The target is a fibroblast growth factor receptor-like protein from Ptychodera flava, possibly a single domain of it, and the starting binder is a 126-residue nanobody.

Target: MRSLTDNENIVSCLKELTTEVPLRFVQEYCHYGNLKSYLKKLDREATEMRELLLFSLDCAKGMCFLAEMQCVHRQLSARVVMVDGQKTCKISELGFSTAVMDQETYERMNKGTLPIRWMALESIDECLYTSATDVWSYGILLWEIFSFGINPYRGMNLKDVVSNVQQGYRLPMPNKCPEDVYSIMQKCWQEDPSCRPTFYDLVELLETSDTSTAGIQRLT

Starting design: EVQLVESGGGLVQAGDSLRLSCTASGRTAAIGLIAWFRQAPGKEREFVSVIYRYSRITDYADSVRGRFSISADSAKNTVYLQMNSLKPEDTAVYYCAVGRFNENVDERSPSNYDHWGQGTQVTVSS

Structure prediction before any mutation:
Amino acid sequence: MRSLTDNENIVSCLKELTTEVPLRFVQEYCHYGNLKSYLKKLDREATEMRELLLFSLDCAKGMCFLAEMQCVHRQLSARVVMVDGQKTCKISELGFSTAVMDQETYERMNKGTLPIRWMALESIDECLYTSATDVWSYGILLWEIFSFGINPYRGMNLKDVVSNVQQGYRLPMPNKCPEDVYSIMQKCWQEDPSCRPTFYDLVELLETSDTSTAGIQRLT
Amino acid sequence: EVQLVESGGGLVQAGDSLRLSCTASGRTAAIGLIAWFRQAPGKEREFVSVIYRYSRITDYADSVRGRFSISADSAKNTVYLQMNSLKPEDTAVYYCAVGRFNENVDERSPSNYDHWGQGTQVTVSS
């Protein structure tokens, strides 16, 4: 866990307690709470698309770190992304990742509570978790960001979500979302996992997006 | 396109230290690996050290482990190779290289690096 959080886009573990069950962690403070709640509080008319791209980019960079650690998050969504006082997004909830929890324990602990709306088809159908399944979830996270925190597939029950996605249905472009950003989401939701971008591809696509003309650089 | 500029090479005595720098510019967004390789006269290019862009995980060839240290300054797009306790055997042209990360990458293989610097000469006299 300690080396797993040594990145500016991962919530830092400030202290860990040893060996006892349950394990206890002290994590860095994130002033604005989770990203989903933060997005819901934004004024849609006053929020610049560049700000949403910066959130998206922070998350993609955090996921690059996890990929380098050979860590599959398995539960990526806006709710597990934290926003610090500098408005930097940081990936949290690593306790369910493949680095911390084996597959049997994960399935037992999440019985009946799997994050179906964020899961790639191969995770739903075959319980497969790879960096490519995290990329699918990242696409849903990107959709949440540009939808200002709306739940994915709002109005559909879980059975209908699975059935429709298996038949090729994908989330629509969010209102006023740039077309190039929606194209990035669609790349994340390709049925064949090998066709999906890597997180490094996603960083590049986001940094070269027309809506990110102010920058490859973060303003300070 | 990525451009890499090395600096810091030179002529030194055995036991001395040098610090090499590699500054990247251009389209650097997809870089996941930054490495140093070296090539001595009459030999093939060999791996020296690598740093992973986001995790800062490092690795070293056995011949330099404990003597060389790789680090990065992301604000300057610069990677450093601190070379301590230099030996005549370390004499080579040192190349900076960058490549993409994937889960199956052999970071020690030159074939996994897409862009290379021009090289900087390090000569260690006895």
């Amino acid at each position: 866990m300690r080396s797993l959080t040594d990145n500016e886009n991962i919530v830092s573990c400030l202290k860990e307690l040893t060996t006892e069950v349950p394990l206890r962690f002290v994590q860095e403070y994130c002033h604005y709470g989770n990203l989903k709640s933060y997005l819901k509080k934004l004024d849609r008319e006053a929020t610049e698309m560049r700000e949403l791209l910066l959130f998206s980019l922070d998350c993609a960079k955090g996921m690059c770190f996890l990929a380098e650690m050979q860590c599959v998050h398995r539960q990526l969504s806006a709710r597990v992304v934290m926003v610090d006082g500098q408005k930097t997004c940081k990936i949290s909830e690593l306790g369910f990742s493949t680095a911390v929890m084996d597959q049997e324990t994960y399935e037992r602990m999440n019985k009946g509570t799997l994050p179906i709306r964020w899961m790639a088809l191969e995770s739903i159908d075959e319980c497969l978790y790879t960096s490519a399944t995290d990329v699918w979830s990242y696409g849903i996270l990107l959709w949440e960001i540009f939808s200002f925190g709306i739940n994915p597939y709002r109005g559909m029950n879980l059975k209908d979500v699975v059935s429709n996605v298996q038949q090729g249905y994908r989330l629509p472009m969010p209102n006023k979302c740039p077309e190039d950003v929606y194209s990035i989401m669609q790349k994340c939701w390709q049925e064949d996992p090998s066709c999906r971008p890597t997180f490094y591809d996603l960083v590049e696509l986001l940094e070269t997006s027309d809506t990110s003309t102010a920058g490859i650089q973060r303003l300070t | 396109e990525v451009q890499l500029v090395e600096s810091g090479g030179g002529l030194v005595q055995a036991g001395d230290s040098l610090r090499l720098s590699c500054t990247a510019s251009g389209r650097t967004a997809a870089i996941g690996l930054i490495a140093w390789f070296r090539q001595a006269p009459g030999k093939e290019r060999e791996f020296v050290s690598v740093i992973y862009r986001y995790s800062r995980i490092t690795d070293y060839a056995d011949s330099v482990r404990g003597r060389f240290s790789i680090s990065a300054d992301s604000a300057k797009n610069t990677v450093y190779l601190q070379m301590n306790s230099l030996k005549p055997e370390d004499t080579a042209v040192y190349y900076c290289a960058v490549g993409r990360f994937n889960e199956n990458v052999d970071e020690r293989s030159p074939s996994n690096y897409d862009h290379w610097g021009q090289g900087t000469q390090v000569t260690v006299s006895s």

The nanobody sits against target helices, with residues numbered sequentially along each chain. Its CDR2 loop covers a patch around target Phe65, Glu68 and Met69, while Arg27 in CDR1 and Arg100 in CDR3 form salt bridges with target Glu204 and Asp201. All structures and binding outcomes here are computed, and none has been measured.

Each design is built from and compared with the reference, the best design so far. Changes are always in the binder, and the residues they touch belong to the target.

## Design 1: positions 53 and 101

What does Arg53Glu + Phe101Ile do? Arg53 in CDR2 grazes target Glu68, and Phe101 in CDR3 rests against Ala67, Glu68 and Tyr200.

Result: The pair is predicted to impair binding greatly, and no reliable pose emerges. An acid near Glu68 may be repelled, and isoleucine may cover less surface than the ring.

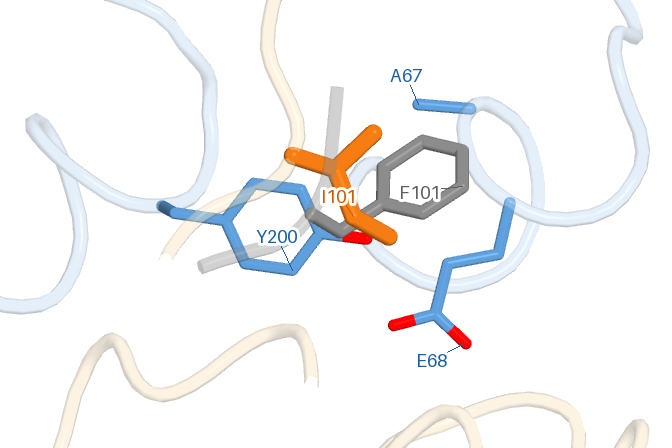
Phe101Ile beside target Ala67, Glu68 and Tyr200, with the old side chain gray, the new one orange and target residues blue. Dashes in these pictures mark polar contacts in a single prediction; some don't hold up in repeat predictions, and the text doesn't count them.

## Design 2: positions 27 and 55

How does Arg27Lys + Ser55Arg fare? Arg27 pairs with target Glu204, while Ser55 hydrogen-bonds to Glu68 and lies against Phe65 and Met69.

Result: This design is predicted to impair binding severely, leaving its placement uncertain. Lysine keeps the charge, so crowding by arginine at 55 is the more plausible cause.

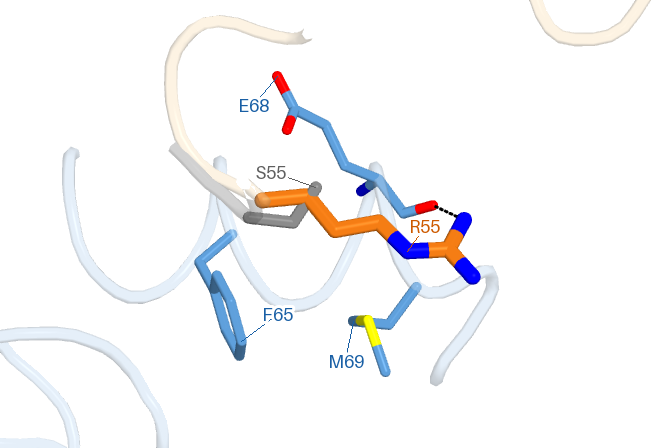
Ser55Arg with target Phe65, Glu68 and Met69.

## Design 3: positions 32, 54 and 101

What follows from Gly32Asn + Tyr54Lys + Phe101Arg? Gly32 in CDR1 skims target Glu68 and Tyr200, both also touched by Phe101. Tyr54 nestles among Lys61, Cys64, Phe65, Glu68 and Tyr200, its backbone bonding to Asn7 and Glu68.

Result: Together they are predicted to impair binding sharply, with no dependable pose. Flexible, charged chains probably substitute poorly for aromatic rings here.

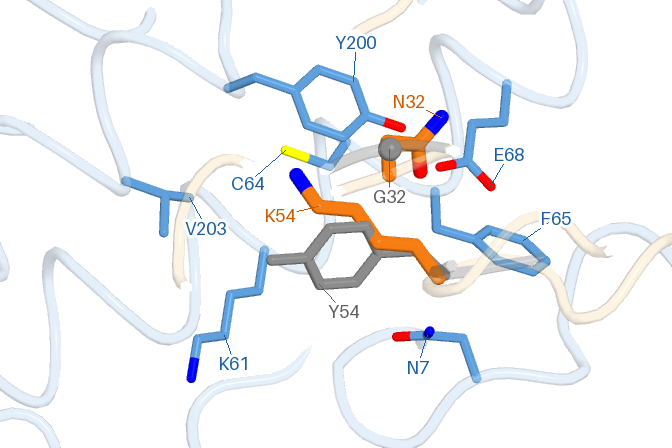
Tyr54Lys and Gly32Asn, overlaid on the earlier pose, near target Phe65, Glu68 and Tyr200.

## Design 4: positions 29 and 55

What about Ala29Gly + Ser55Ala? Ala29 in CDR1 leans on target Glu204, and Ser55 bonds to Glu68 through both side chain and backbone.

Result: The pair is predicted to improve binding and becomes the reference. Ala55 keeps the backbone bond and still meets Phe65 and Met69, while Gly29 only brushes the helix around Glu204. Glycine may let the loop settle, though either change could be responsible.

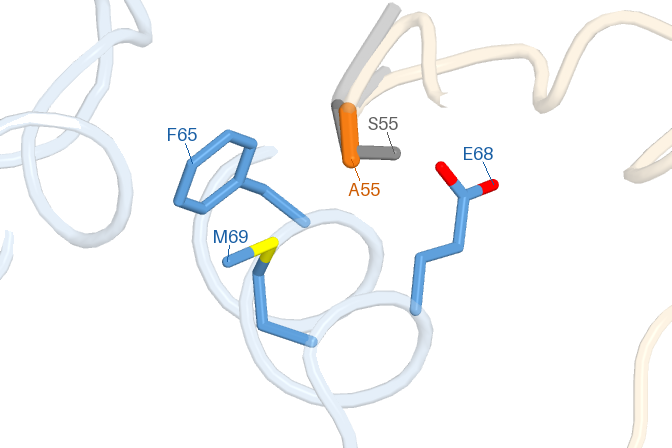
Ser55Ala beside target Phe65, Glu68 and Met69.

## Design 5: positions 52 and 54

How does Tyr52Thr + Tyr54Trp compare? Tyr52 in CDR2 lies against target Glu68, and Tyr54 occupies the patch around Phe65 and Tyr200.

Result: These changes are predicted to impair binding. Yet Trp54 keeps the same neighbours, and both Thr52 and the Arg53 backbone gain hydrogen bonds to Glu68. The contacts do not explain the loss.

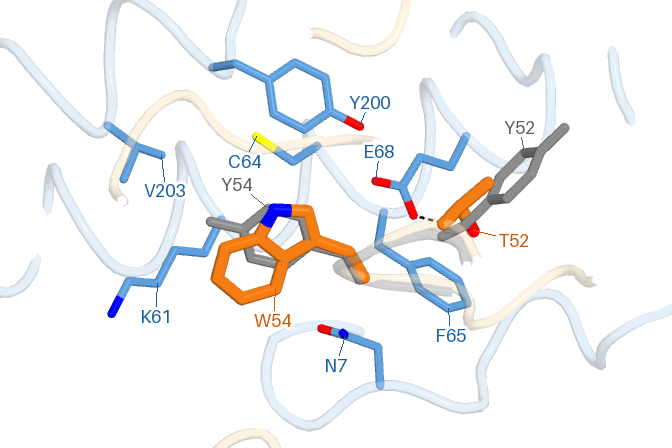
Tyr54Trp and Tyr52Thr near target Phe65, Glu68 and Tyr200.

## Design 6: positions 28, 55 and 56

What comes of Thr28Trp + Ala55Ser + Arg56Tyr? Thr28 in CDR1 has no lasting contact, Ala55 meets target Phe65, Met69 and Glu68, and Arg56 just reaches Glu68.

Result: The trio is predicted to improve binding and is carried forward. Ser55 restores its side-chain bond to Glu68, and binder Ala30 gains contact with Tyr200, both possible contributors. Trp28 finds no steady partner, and Tyr56 only grazes Glu68.

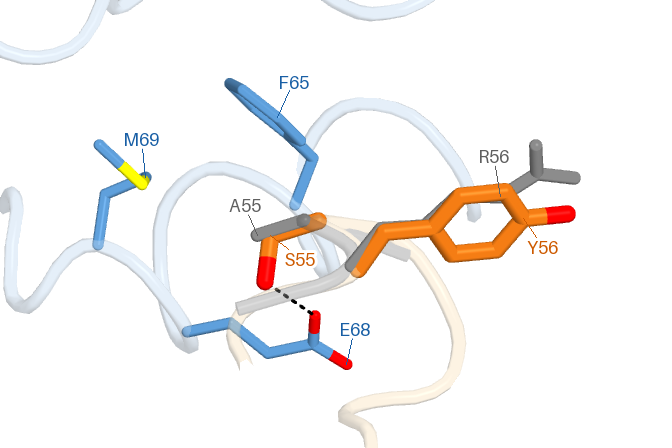
Ala55Ser and Arg56Tyr with target Phe65, Glu68 and Met69.

## Design 7: positions 30, 32 and 56

What does Ala30Gly + Gly32Asn + Tyr56Gly do? Ala30 in CDR1 touches target Tyr200 and bonds through its backbone to Glu204. Gly32 and Tyr56 both skim Glu68.

Result: The combination is predicted to impair binding heavily. Asn32 bonds to Glu68 and meets Tyr200, but Gly30 loosens its hold, Tyr54 loses Asn7 and Phe101 loses Glu68. Asparagine may be displacing its neighbours.

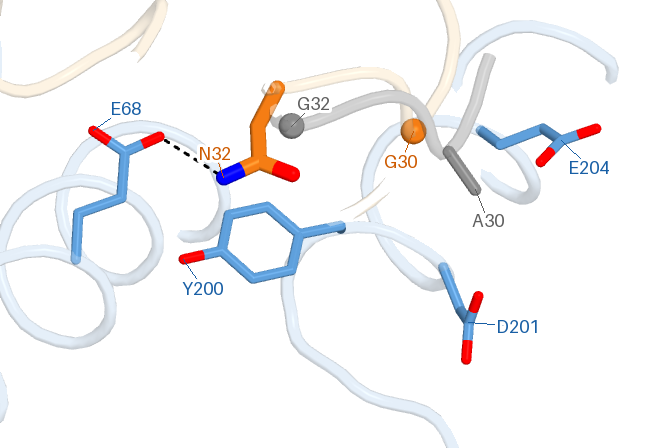
Ala30Gly and Gly32Asn near target Glu68, Tyr200 and Glu204.

## Design 8: positions 55 and 57

How does Ser55Asn + Ile57Phe fare? Ser55 holds target Glu68 beside Phe65, and Ile57 in CDR2 rests on Met69.

Result: No trustworthy pose is found, and the pair is predicted to impair binding greatly. Both replacements are larger and may not fit against the helix.

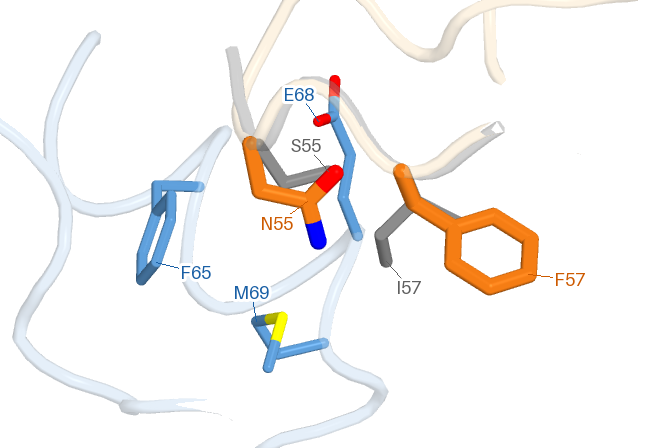
Ser55Asn and Ile57Phe, overlaid on the earlier pose, beside target Phe65, Glu68 and Met69.

## Design 9: positions 54 and 55

What happens with Tyr54Phe + Ser55Gly? Both original residues lie against target Phe65 and hydrogen-bond to Glu68.

Result: Removing their hydroxyls is predicted to impair binding severely, and the pose becomes uncertain. Glycine cannot make serine's side-chain bond and may also slacken the loop.

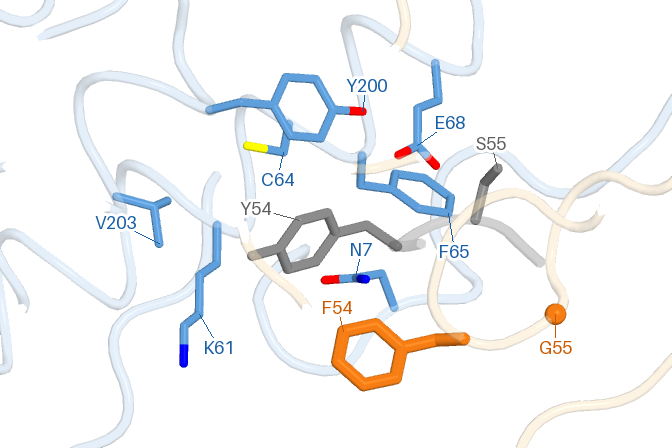
Tyr54Phe and Ser55Gly, overlaid on the earlier pose, near target Phe65, Glu68 and Tyr200.

## Design 10: positions 30, 56 and 57

What about Ala30Val + Tyr56Arg + Ile57Gly? Ala30 meets target Tyr200 and Glu204, Tyr56 brushes Glu68, and Ile57 covers Met69.

Result: This set is predicted to impair binding substantially. Val30 touches Tyr200, Asp201 and Glu204 but lacks the backbone bond, Arg56 meets Arg2, and Gly57 leaves Met69. Lost hydrophobic contact and neighbouring positive charges could both matter.

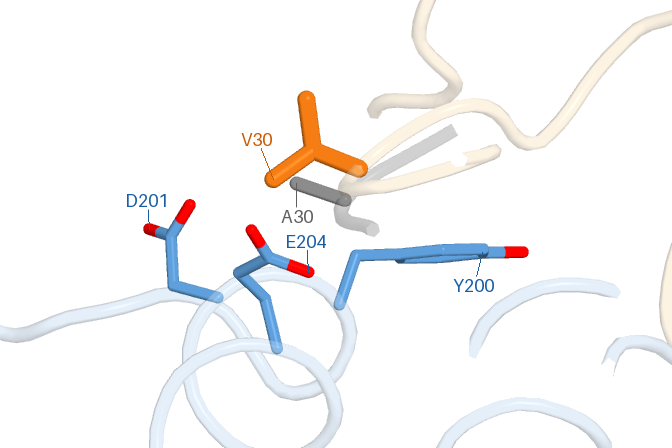
Ala30Val beside target Tyr200, Asp201 and Glu204.

## Design 11: positions 32 and 57

How does Gly32Tyr + Ile57Ser compare? Gly32 lies close to target Glu68 and Tyr200, and Ile57 against Met69.

Result: The pair is predicted to impair binding sharply, with no settled placement. There may be no room for a ring at 32, and polar serine is a poor match for methionine.

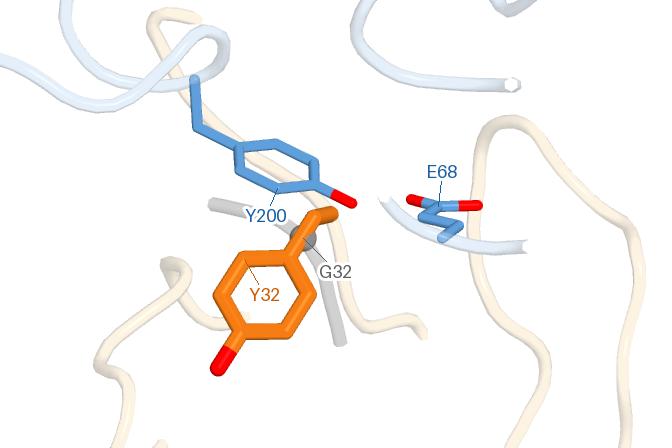
Gly32Tyr with target Glu68 and Tyr200.

## Design 12: positions 52 and 103

What does Tyr52Leu + Glu103Pro do? Tyr52 rests against target Glu68, while Glu103 in CDR3 has no steady partner in the reference.

Result: These changes are predicted to improve binding, giving a new reference. Leu52 keeps the Glu68 contact, the Arg53 backbone gains a bond to it, and Pro103 stays unengaged. That bond also appeared with Thr52, so it is probably not the whole explanation. Proline may stiffen CDR3 or help by removing an acid near an acidic surface.

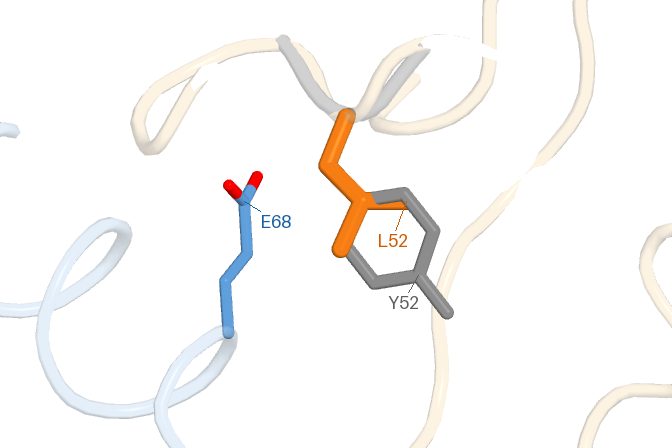
Tyr52Leu beside target Glu68.

## Design 13: positions 28, 30 and 53

What follows from Trp28Val + Ala30Tyr + Arg53Val? Trp28 now lies along target Arg218 and Leu219, bonding to the Arg218 backbone. Ala30 meets Tyr200 and Asp201, and Arg53 bonds to Glu68 and the Leu219 backbone.

Result: The trio is predicted to impair binding greatly and yields no reliable pose. Short valines probably cannot reach the target's C-terminal tail, and tyrosine may crowd position 30.

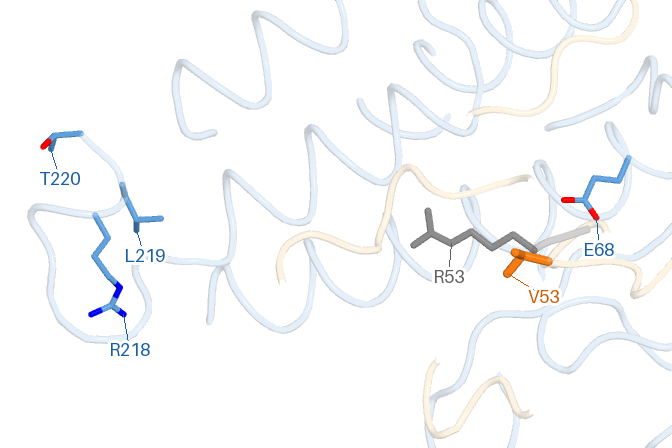
Arg53Val near target Glu68, Arg218 and Leu219.

## Design 14: positions 30 and 55

How does Ala30Trp + Ser55Trp fare? Ala30 sits against target Tyr200 and Asp201, while Ser55 touches Phe65 and bonds to Arg2 and Glu68.

Result: The tryptophans are predicted to impair binding severely, and the binder cannot be placed with confidence. Both sites seem better suited to small side chains.

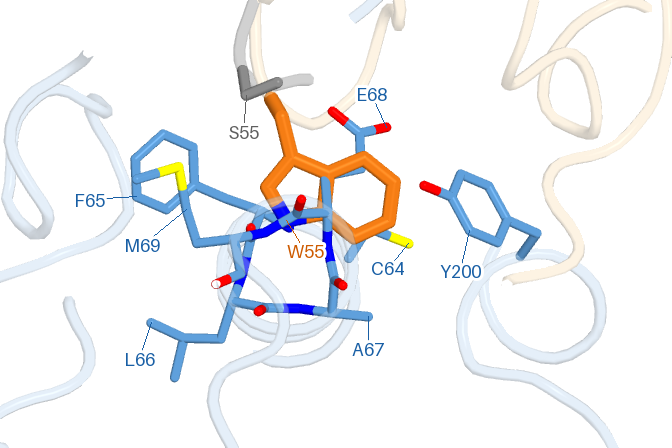
Ser55Trp, overlaid on the earlier pose, among target Phe65, Glu68 and Met69.

## Design 15: positions 28 and 29

What comes of Trp28Thr + Gly29Ser? Trp28 holds target Arg218 and Leu219, and Gly29 skims Glu204.

Result: This pair is predicted to impair binding heavily. Ser29 bonds to Glu207 and Arg100 gains a salt bridge to Glu204, but Thr28 has no steady contact, and Ala30 trades Tyr200 and Asp201 for Glu204. CDR1 appears to sit less favorably.

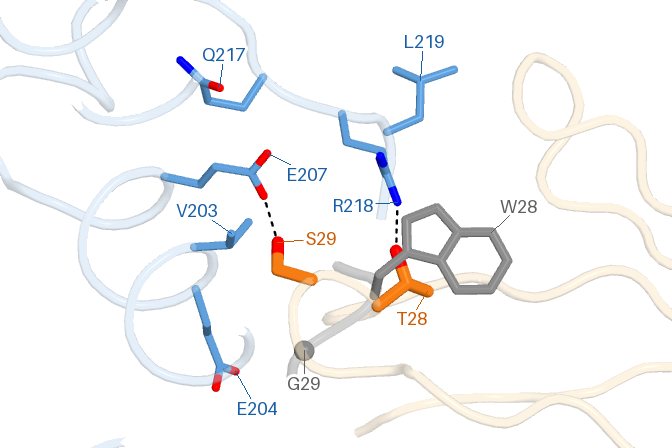
Trp28Thr and Gly29Ser near target Glu204, Glu207, Arg218 and Leu219.

## Design 16: positions 29 and 101

What happens with Gly29His + Phe101Gly? Gly29 brushes target Glu204, and Phe101 lies against Glu68 and Tyr200.

Result: The changes are predicted to impair binding greatly, and the pose shifts. His29 bonds to Glu207, but Gly101 scarcely reaches Tyr200, and Trp28 loses its Arg218 bond and Leu219 contact. Added bulk at 29 or the missing ring could move the binder.

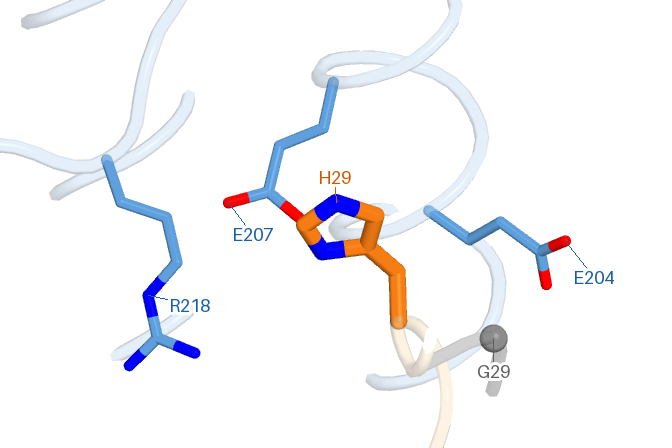
Gly29His with target Glu204, Glu207 and Arg218.

## Design 17: positions 30, 54 and 55

What does Ala30Trp + Tyr54Phe + Ser55Ala do? Ala30 meets target Tyr200 and Asp201. Tyr54 fills the Phe65 patch and reaches Asn7 and Thr220, while Ser55 bonds to Glu68 and Arg2.

Result: The set is predicted to impair binding sharply. Trp30 contacts Glu204 instead, Phe54 loses Asn7 and Thr220, Ala55 lacks the side-chain bond, and several contacts with the tail disappear. Since Ala55 was tolerated earlier, the other changes are likelier causes.

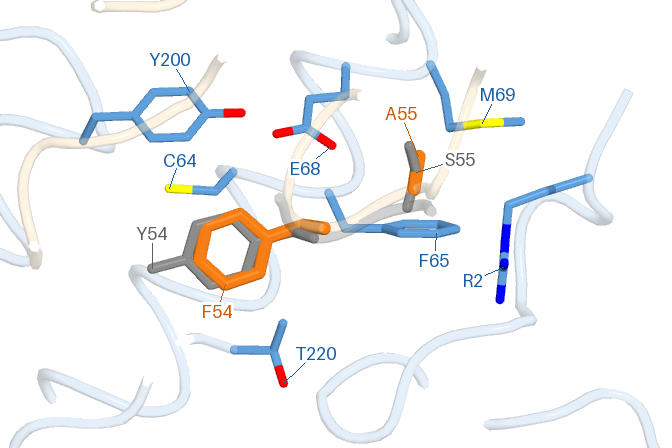
Tyr54Phe and Ser55Ala near target Phe65, Glu68, Tyr200 and Thr220.

## What the predictions favor

Design 12 is the best overall, with a confidently modelled interface and much better predicted binding than the start. It carries Thr28Trp + Ala29Gly + Tyr52Leu + Arg56Tyr + Glu103Pro.

Final design: EVQLVESGGGLVQAGDSLRLSCTASGRWGAIGLIAWFRQAPGKEREFVSVILRYSYITDYADSVRGRFSISADSAKNTVYLQMNSLKPEDTAVYYCAVGRFNPNVDERSPSNYDHWGQGTQVTVSS

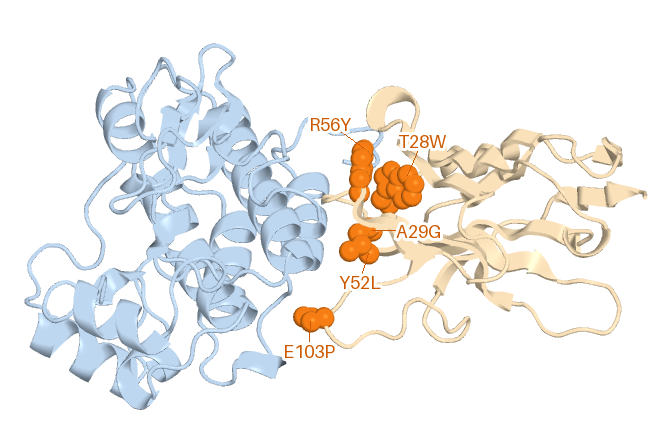
The final complex, with the target pale blue, the binder pale orange and side chains that differ from the start as orange spheres.

No change was tested alone, so preferences at single positions are inferences. The predictions favor a CDR2 fitted closely around target Glu68: leucine at 52, tyrosine at 54 against Phe65 and Tyr200, small serine at 55, and hydrophobic isoleucine at 57 on Met69. On the neighbouring helix, they favor aromatic Phe101 against target Tyr200, with Arg27 and Arg100 pairing with Glu204 and Asp201. Binder Trp28, Arg53 and Tyr56, helped by framework Ser74 and Asn77, hold the target's tail from Gln217 to Thr220.

The predictions also favor glycine at binder positions 29 and 32, alanine at 30 and proline at 103. They argue against bulk at 29, 30, 32 or 55, against replacing the rings at 54 and 101, and against shortening 57. A new hydrogen bond is no guarantee of better predicted binding, especially when these close contacts are lost.